The target was macrophage migration inhibitory factor from Acanthomorphata, the spiny-rayed fishes, and the binder was a helical miniprotein of 87 residues.

Target sequence: MPMFTVNTNVAKDAVPAAFLSEATSELAKALRKPAQYVAVQVNPDRMMVFGGKDDPCALCHLGSIGSISGSQEKYTKLLSGLLEKHLGISPDRVYISFEDMAAANVGWNNSTFG

Starting binder sequence: SRDEEIKKELEENMEEIAKEYLELFKESGDVLELIDNPFDFFMSYGLSIATAFELVDIAMDKIKEVARELGGEKEMKLLEKIEKAEQ

In silico complex, binder last:
Amino acid sequence: MPMFTVNTNVAKDAVPAAFLSEATSELAKALRKPAQYVAVQVNPDRMMVFGGKDDPCALCHLGSIGSISGSQEKYTKLLSGLLEKHLGISPDRVYISFEDMAAANVGWNNSTFG
Amino acid sequence: SRDEEIKKELEENMEEIAKEYLELFKESGDVLELIDNPFDFFMSYGLSIATAFELVDIAMDKIKEVARELGGEKEMKLLEKIEKAEQ
Repeated sequence: MPMFTVNTNVAKDAVPAAFLSEATSELAKALRKPAQYVAVQVNPDRMMVFGGKDDPCALCHLGSIGSISGSQEKYTKLLSGLLEKHLGISPDRVYISFEDMAAANVGWNNSTFG
Repeated sequence: SRDEEIKKELEENMEEIAKEYLELFKESGDVLELIDNPFDFFMSYGLSIATAFELVDIAMDKIKEVARELGGEKEMKLLEKIEKAEQ
């Protein structure tokens, strides 16, 4: 159940239709989780600056039950690559926060994973 | 626990399980299937989702190990796809 959120000043019309599906499949492979447990959200058209400038940028979050510790740099490269490829955002204008979640703290289907 | 007992038994047989999945999917080279199919197999034992995730991770490591040992063209091509997905 990886959770990937992107907040960006990139316009909604500039987000390719394939971005959500490609991010889903790439995260499923990288984290070794079935794609059906991956959620991806893009929030476009955000009022944002990075370093005081409104050039394309993003603030992101990746949470998962496991598969985070020891791999944050790898995921930074993967996700920054997707953001550059699909949204035209330079890797130096992206922050990604990571969260290694306890299974008991993730609710789904009227229960938790714990 | 029951999950840990079942997980231990499956881990002891993981090389055979990995050989079967490698044989099934070396032609297509589909890494997502190498995650989804073992996951469904492990869930069929009534395991928790968290335990099934752990076994998928173990299975993928074993699939990579077996592919290297066999060294065939399709095995090595699948291994390269797995490793690329993990970069």

The site ran from a target helix bearing Lys29, through a loop containing Arg32, Lys33 and Pro34, to Tyr37, with Lys74 and Phe113 also taking part. The binder met it with helices 2, 3 and 4. All structures were computed, and every effect on binding described here came from a calculation on the modelled interface, not from an experiment. At each step a script altered the parent, the best design up to that point.

The first step, Asp61Leu, replaced a residue of binder helix 3 that formed a salt bridge with target Arg32. Predicted affinity decreased sharply, and the variant could not be placed on the target with confidence. Leucine cannot pair with arginine's charge, and it probably also brought nonpolar bulk into a polar spot.

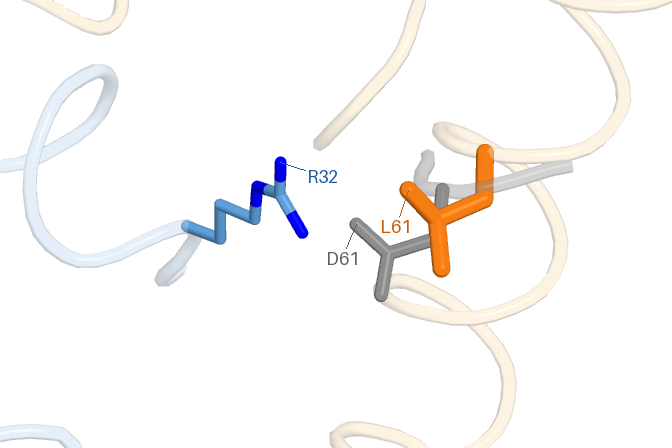
Asp61Leu beside target Arg32, with the old side chain gray, the new one orange and target residues blue, as in all close-ups. Each close-up shows one of several predicted models, with close polar atoms joined by dashes; the description keeps to bonds found in a majority of the models.

In binder helix 2, Leu32Asp changed a leucine that lay against target Lys29. The variant was a poorer predicted binder. The aspartate still touched Lys29 but formed no salt bridge, suggesting that the useful contact was with the lysine's hydrocarbon stem, which leucine covers better.

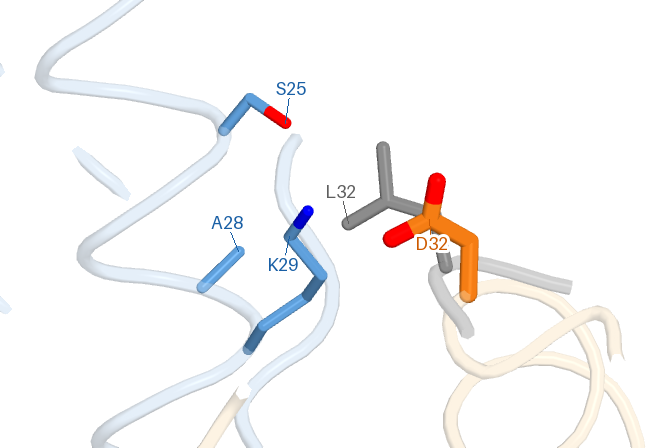
Leu32Asp with target Ser25, Ala28 and Lys29.

Val56Ala shortened a helix 3 side chain that only grazed target Arg32. The modelled interaction got weaker. Alanine made no consistent contact with the target, though so small a loss hardly explained the result; valine may also have supported neighbouring binder side chains.

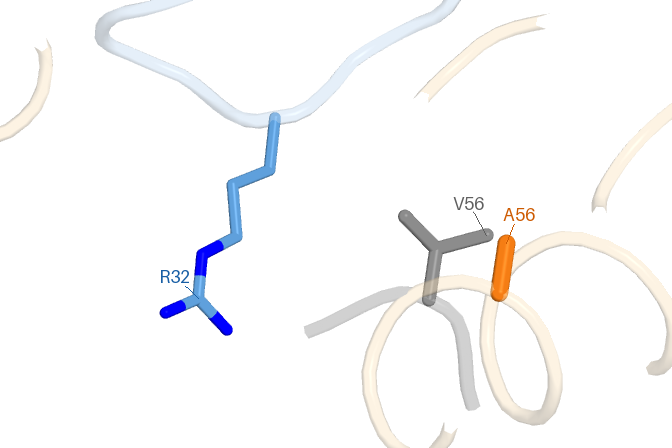
Val56Ala near target Arg32.

Next came Glu86Ile in helix 4, where the glutamate formed a salt bridge with target Arg32 and, through its backbone, a hydrogen bond to target Lys74. The change was predicted to be very harmful, leaving no reliable binding pose. Loss of the charge pair was the likeliest cause, since isoleucine retains the same backbone groups.

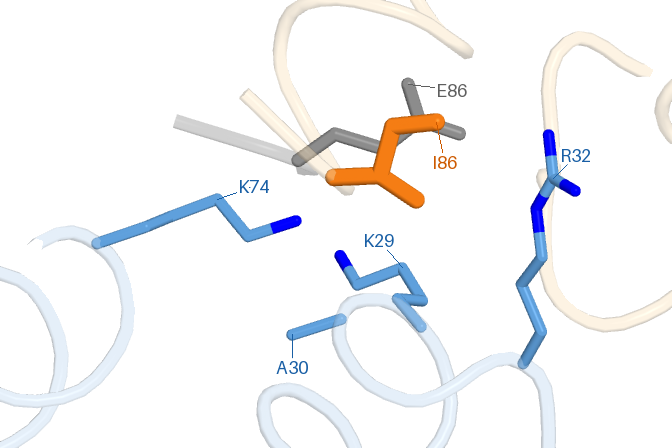
Glu86Ile among target Lys29, Ala30, Arg32 and Lys74.

The fifth step combined Glu33Lys and Lys64Met. Binder Glu33 had no stable contact with the target, while binder Lys64 held its positive charge close to target Arg32. Predicted affinity increased, and both changes passed into the new parent. Lys33 of the binder likewise stayed clear of the target, and Met64 just brushed the arginine. Relief of charge repulsion was a plausible reason, but neither change was tested alone.

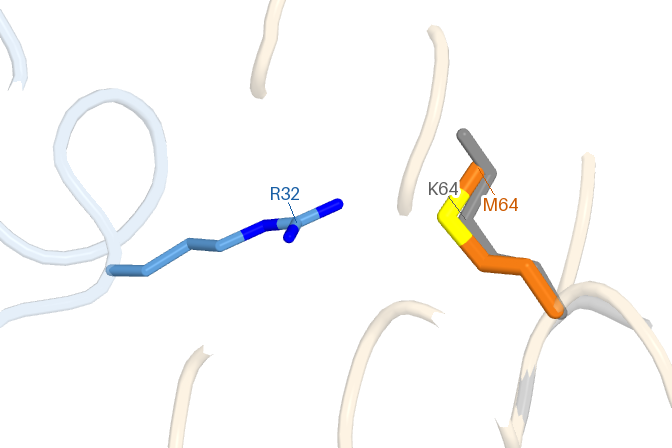
Lys64Met beside target Arg32.

Asp36Thr altered a helix 2 residue in light contact with target Pro34 and Ala35. It was predicted to be harmless but brought no gain, so the aspartate stayed. Threonine touched only Pro34, again lightly, and this peripheral position seemed to accept either small polar side chain.

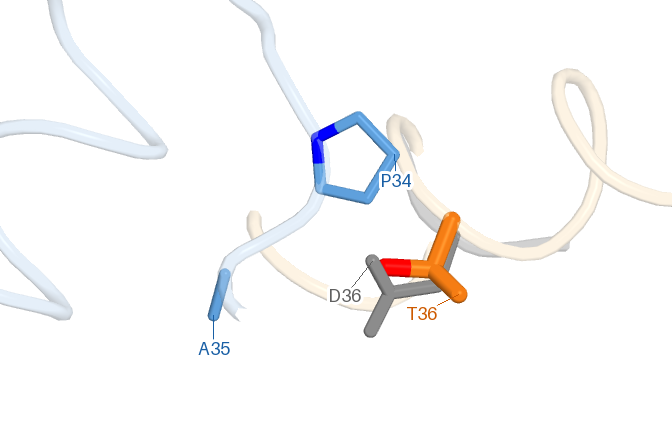
Asp36Thr near target Pro34 and Ala35.

Ala85Val enlarged a helix 4 residue that rested on target Lys29. Predicted affinity was essentially unchanged, and the parent was retained. Valine sat against target Ala30 instead, while binder Glu86 lost its backbone hydrogen bond to Lys74. Contacts had apparently been traded with no net benefit.

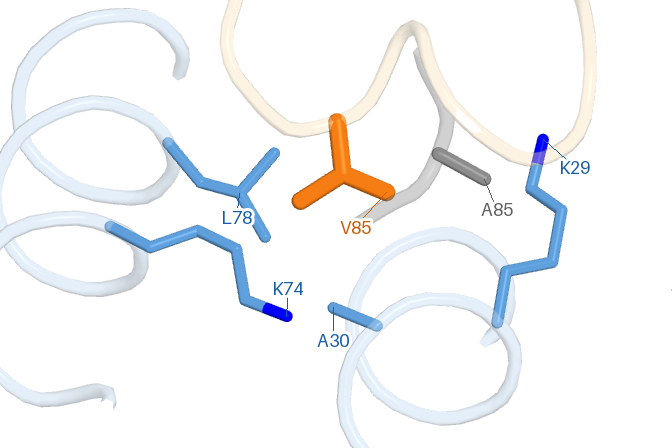
Ala85Val with target Lys29, Ala30, Lys74 and Leu78.

Asp36Phe then put an aromatic ring in place of the aspartate that skirted target Pro34 and Ala35. The modelled interaction weakened. The ring lay against target Gln36, a polar partner that probably offered little reward for a large hydrophobic group where a small polar one had sufficed.

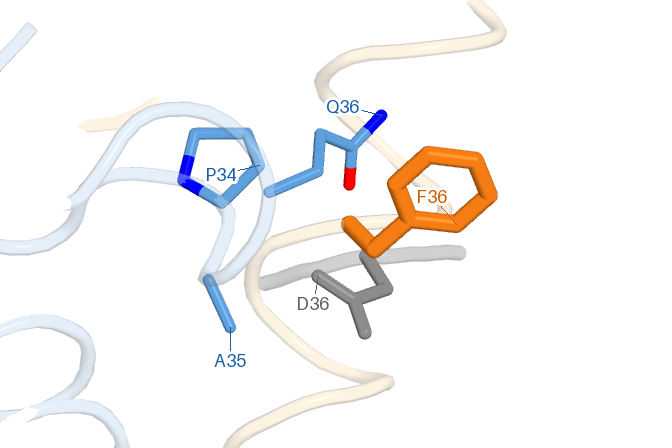
Asp36Phe with target Pro34, Ala35 and Gln36.

Binder Ile35, in helix 2, nestled against target Lys29, Arg32, Lys33 and Pro34, and the ninth step was Ile35Asp. This gave a far poorer predicted binder with no dependable pose. Although three of those neighbours were basic, the isoleucine presumably fitted against their carbon stems and the proline ring, where burying a carboxylate would be costly.

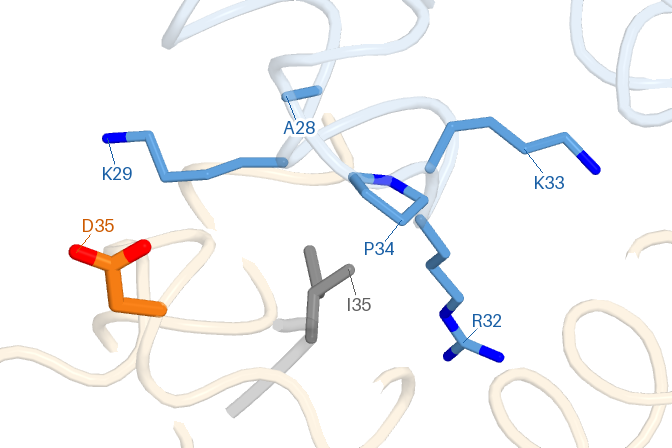
Ile35Asp, laid onto the parent's pose, with target Ala28, Lys29, Arg32, Lys33 and Pro34.

Leu32Trp enlarged the binder leucine, which in this parent touched target Ser25 as well as Lys29. Predicted affinity fell steeply. Tryptophan kept only the Lys29 contact, and the adjacent binder Val31 lost its own hold on that lysine. The indole was probably too bulky; taken with the aspartate variant, this pointed to a need for a medium-sized nonpolar residue.

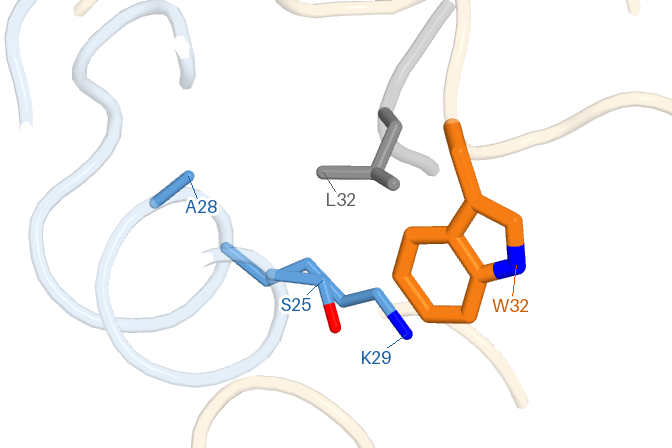
Leu32Trp with target Ser25, Ala28 and Lys29.

Phe53Glu and Gln87Asp were introduced together. Binder Phe53, in helix 3, covered target Met1, Lys33, Pro34 and Tyr37, whereas the terminal Gln87 scarcely reached target Lys74. The pair was predicted to be harmful. Glu53 gained a salt bridge with target Lys33 but lost Tyr37, binder Ile49 picked up Met1, and Asp87 remained marginal. The new charge pair may not have repaid the lost hydrophobic packing, although the two changes could not be separated.

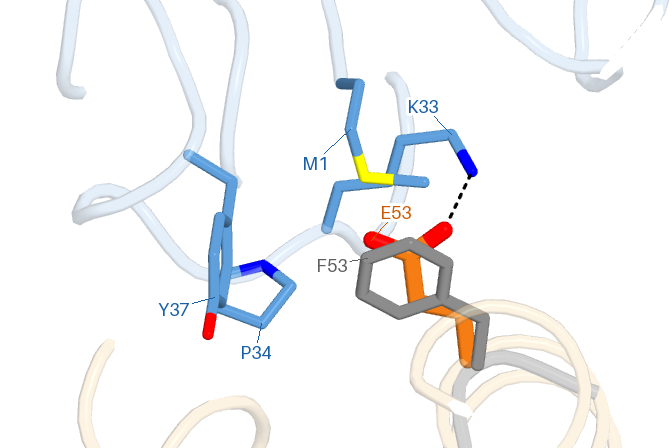
Phe53Glu with target Met1, Lys33, Pro34 and Tyr37.

Asp57Phe replaced a helix 3 residue that held target Arg32 by both a salt bridge and a backbone hydrogen bond. The modelled interaction became much weaker. The hydrogen bond survived and the ring lay against the arginine, but the salt bridge was gone, implying that aromatic packing was no substitute for a negative charge here.

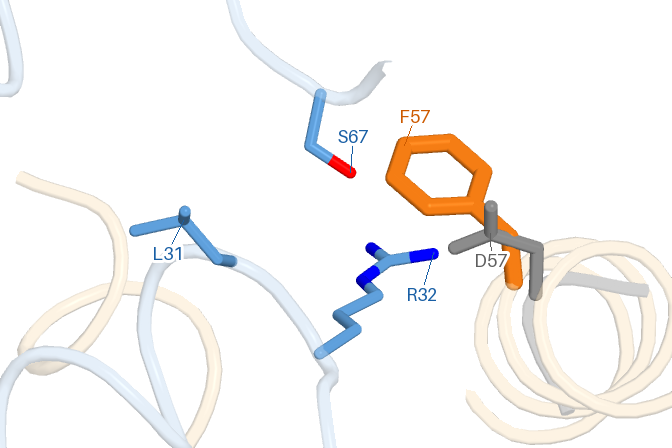
Asp57Phe with target Leu31, Arg32 and Ser67.

Val56Trp was then paired with Met60Gln. Both binder residues faced target Arg32, the valine with a slight touch and the methionine packed against it. Predicted affinity decreased greatly, and no trustworthy pose emerged. Crowding by tryptophan, loss of methionine's nonpolar cover, or both could have been responsible.

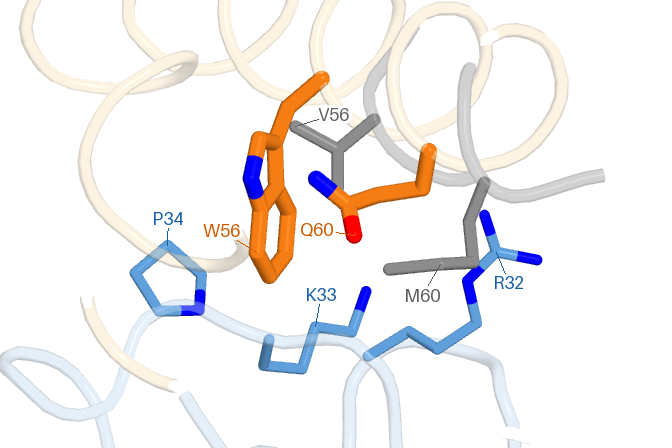
Val56Trp and Met60Gln near target Arg32, Lys33 and Pro34.

Ala85Tyr revisited the helix 4 alanine resting on target Lys29. The variant was a better predicted binder and became the parent. Tyrosine packed against target Glu26, Lys29 and Ala30 and hydrogen-bonded to Glu26 and Lys29, while its backbone took over the Lys74 hydrogen bond from Glu86. Its reach and hydroxyl group, both lacking in valine, probably let it use the polar as well as the nonpolar parts of this helix.

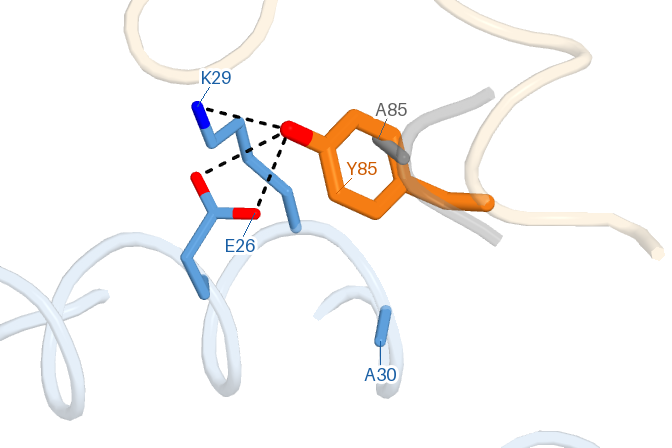
Ala85Tyr with target Glu26, Lys29 and Ala30.

The following step joined Phe39Leu with Asp61Glu. Binder Phe39, in helix 2, lay on target Pro34 and Tyr37, and Asp61 paired with target Arg32. Together the changes were predicted to be severely harmful, and the pose became uncertain. Both preserved the general chemistry, so shape may have mattered: leucine lacks the flat ring, and glutamate holds its charge farther out. Either could have caused the loss.

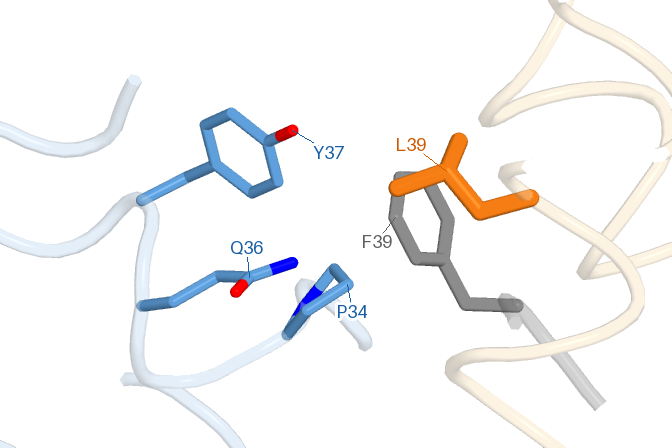
Phe39Leu with target Pro34, Gln36 and Tyr37.

Asp61Gly removed altogether the side chain that bridged to target Arg32. Predicted affinity decreased, and glycine retained only a faint contact with the arginine. The loss was milder than with leucine in an earlier parent, consistent with both giving up the salt bridge but only leucine adding ill-suited bulk.

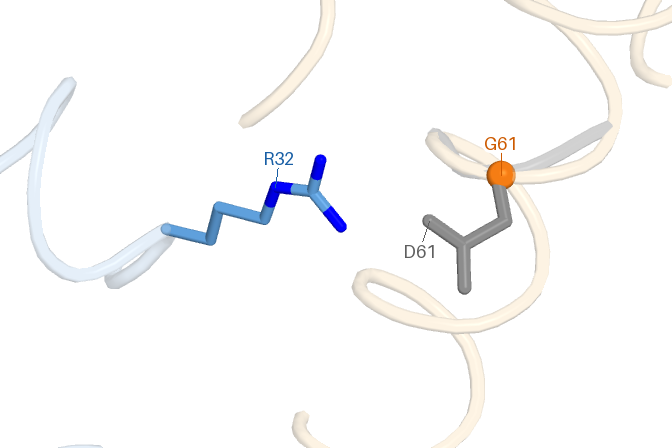
Asp61Gly beside target Arg32.

Phe53Met exchanged the ring covering target Met1, Lys33, Pro34 and Tyr37 for a flexible nonpolar chain. The modelled interaction got stronger, and the change was carried forward. Methionine kept all four partners, including the tyrosine that glutamate had lost. Elsewhere, binder Asp36 gained a hydrogen bond to the backbone of target Ala35, and binder Leu32 lost contact with Ser25. The more adaptable side chain may have let the binder settle slightly differently.

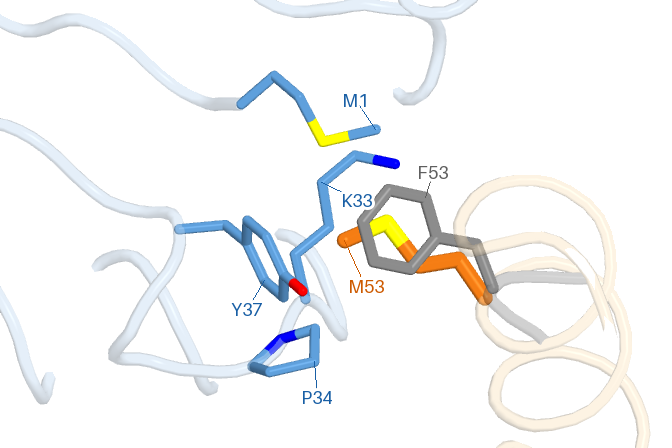
Phe53Met with target Met1, Lys33, Pro34 and Tyr37.

Ile35Trp enlarged the binder residue seated against target Lys29, Arg32, Lys33 and Pro34. It produced a much poorer predicted binder. Tryptophan hydrogen-bonded to the backbone of Lys29 and still packed against Lys29 and Arg32, but lost Lys33 and Pro34. As aspartate had also been strongly disfavoured, the position seemed to require a side chain both hydrophobic and compact.

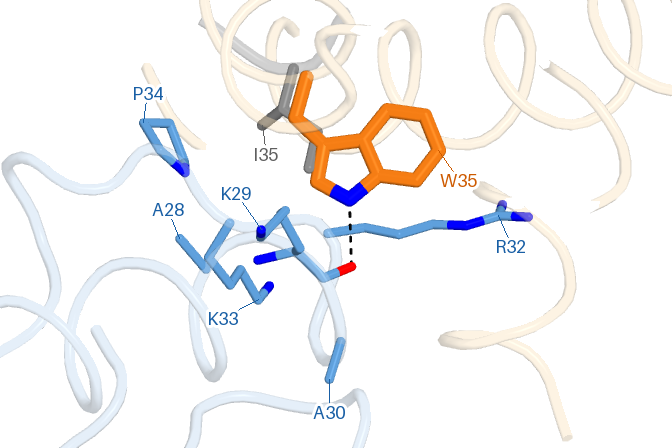
Ile35Trp with target Ala28, Lys29, Ala30, Arg32, Lys33 and Pro34.

The best design overall therefore carried Glu33Lys, Lys64Met, Ala85Tyr and Phe53Met. It was a far better predicted binder than the starting design, and its interface was modelled with confidence.

Final binder sequence: SRDEEIKKELEENMEEIAKEYLELFKESGDVLKLIDNPFDFFMSYGLSIATAMELVDIAMDKIMEVARELGGEKEMKLLEKIEKYEQ

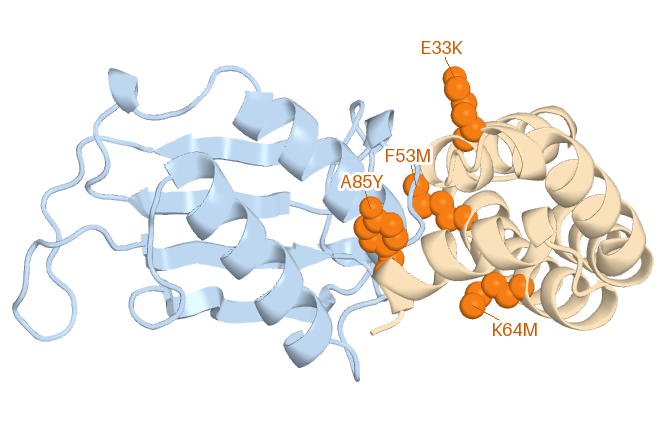
The whole final complex, with the target pale blue, the binder pale orange and side chains that differ from the start as orange spheres.

The predictions favoured a binder that surrounded target Arg32 with acidic side chains, namely Asp57, Asp61 and Glu86, with Val56 and Met60 as nonpolar neighbours. A neutral residue at position 64 may also have helped, although it was tested only alongside Glu33Lys. Along target Lys29 to Pro34, they favoured the moderate aliphatic side chains of Leu32 and Ile35. Around target Pro34 and Tyr37, a flexible methionine was preferred at binder position 53, with Phe39 and Ile49 completing the hydrophobic patch, though neither of those was varied alone. Position 85 benefited from a tyrosine able to pack and hydrogen-bond against target Glu26 and Lys29, while position 36 suited a small polar residue.

The predictions argued against removing any of the three acids, placing a charge or a tryptophan at binder position 32 or 35, trimming Val56, or putting an aromatic ring at position 36. Although the site was rich in positive charge, they favoured acids chiefly around Arg32, and well-fitted nonpolar packing against the lysine stems and the proline beside it.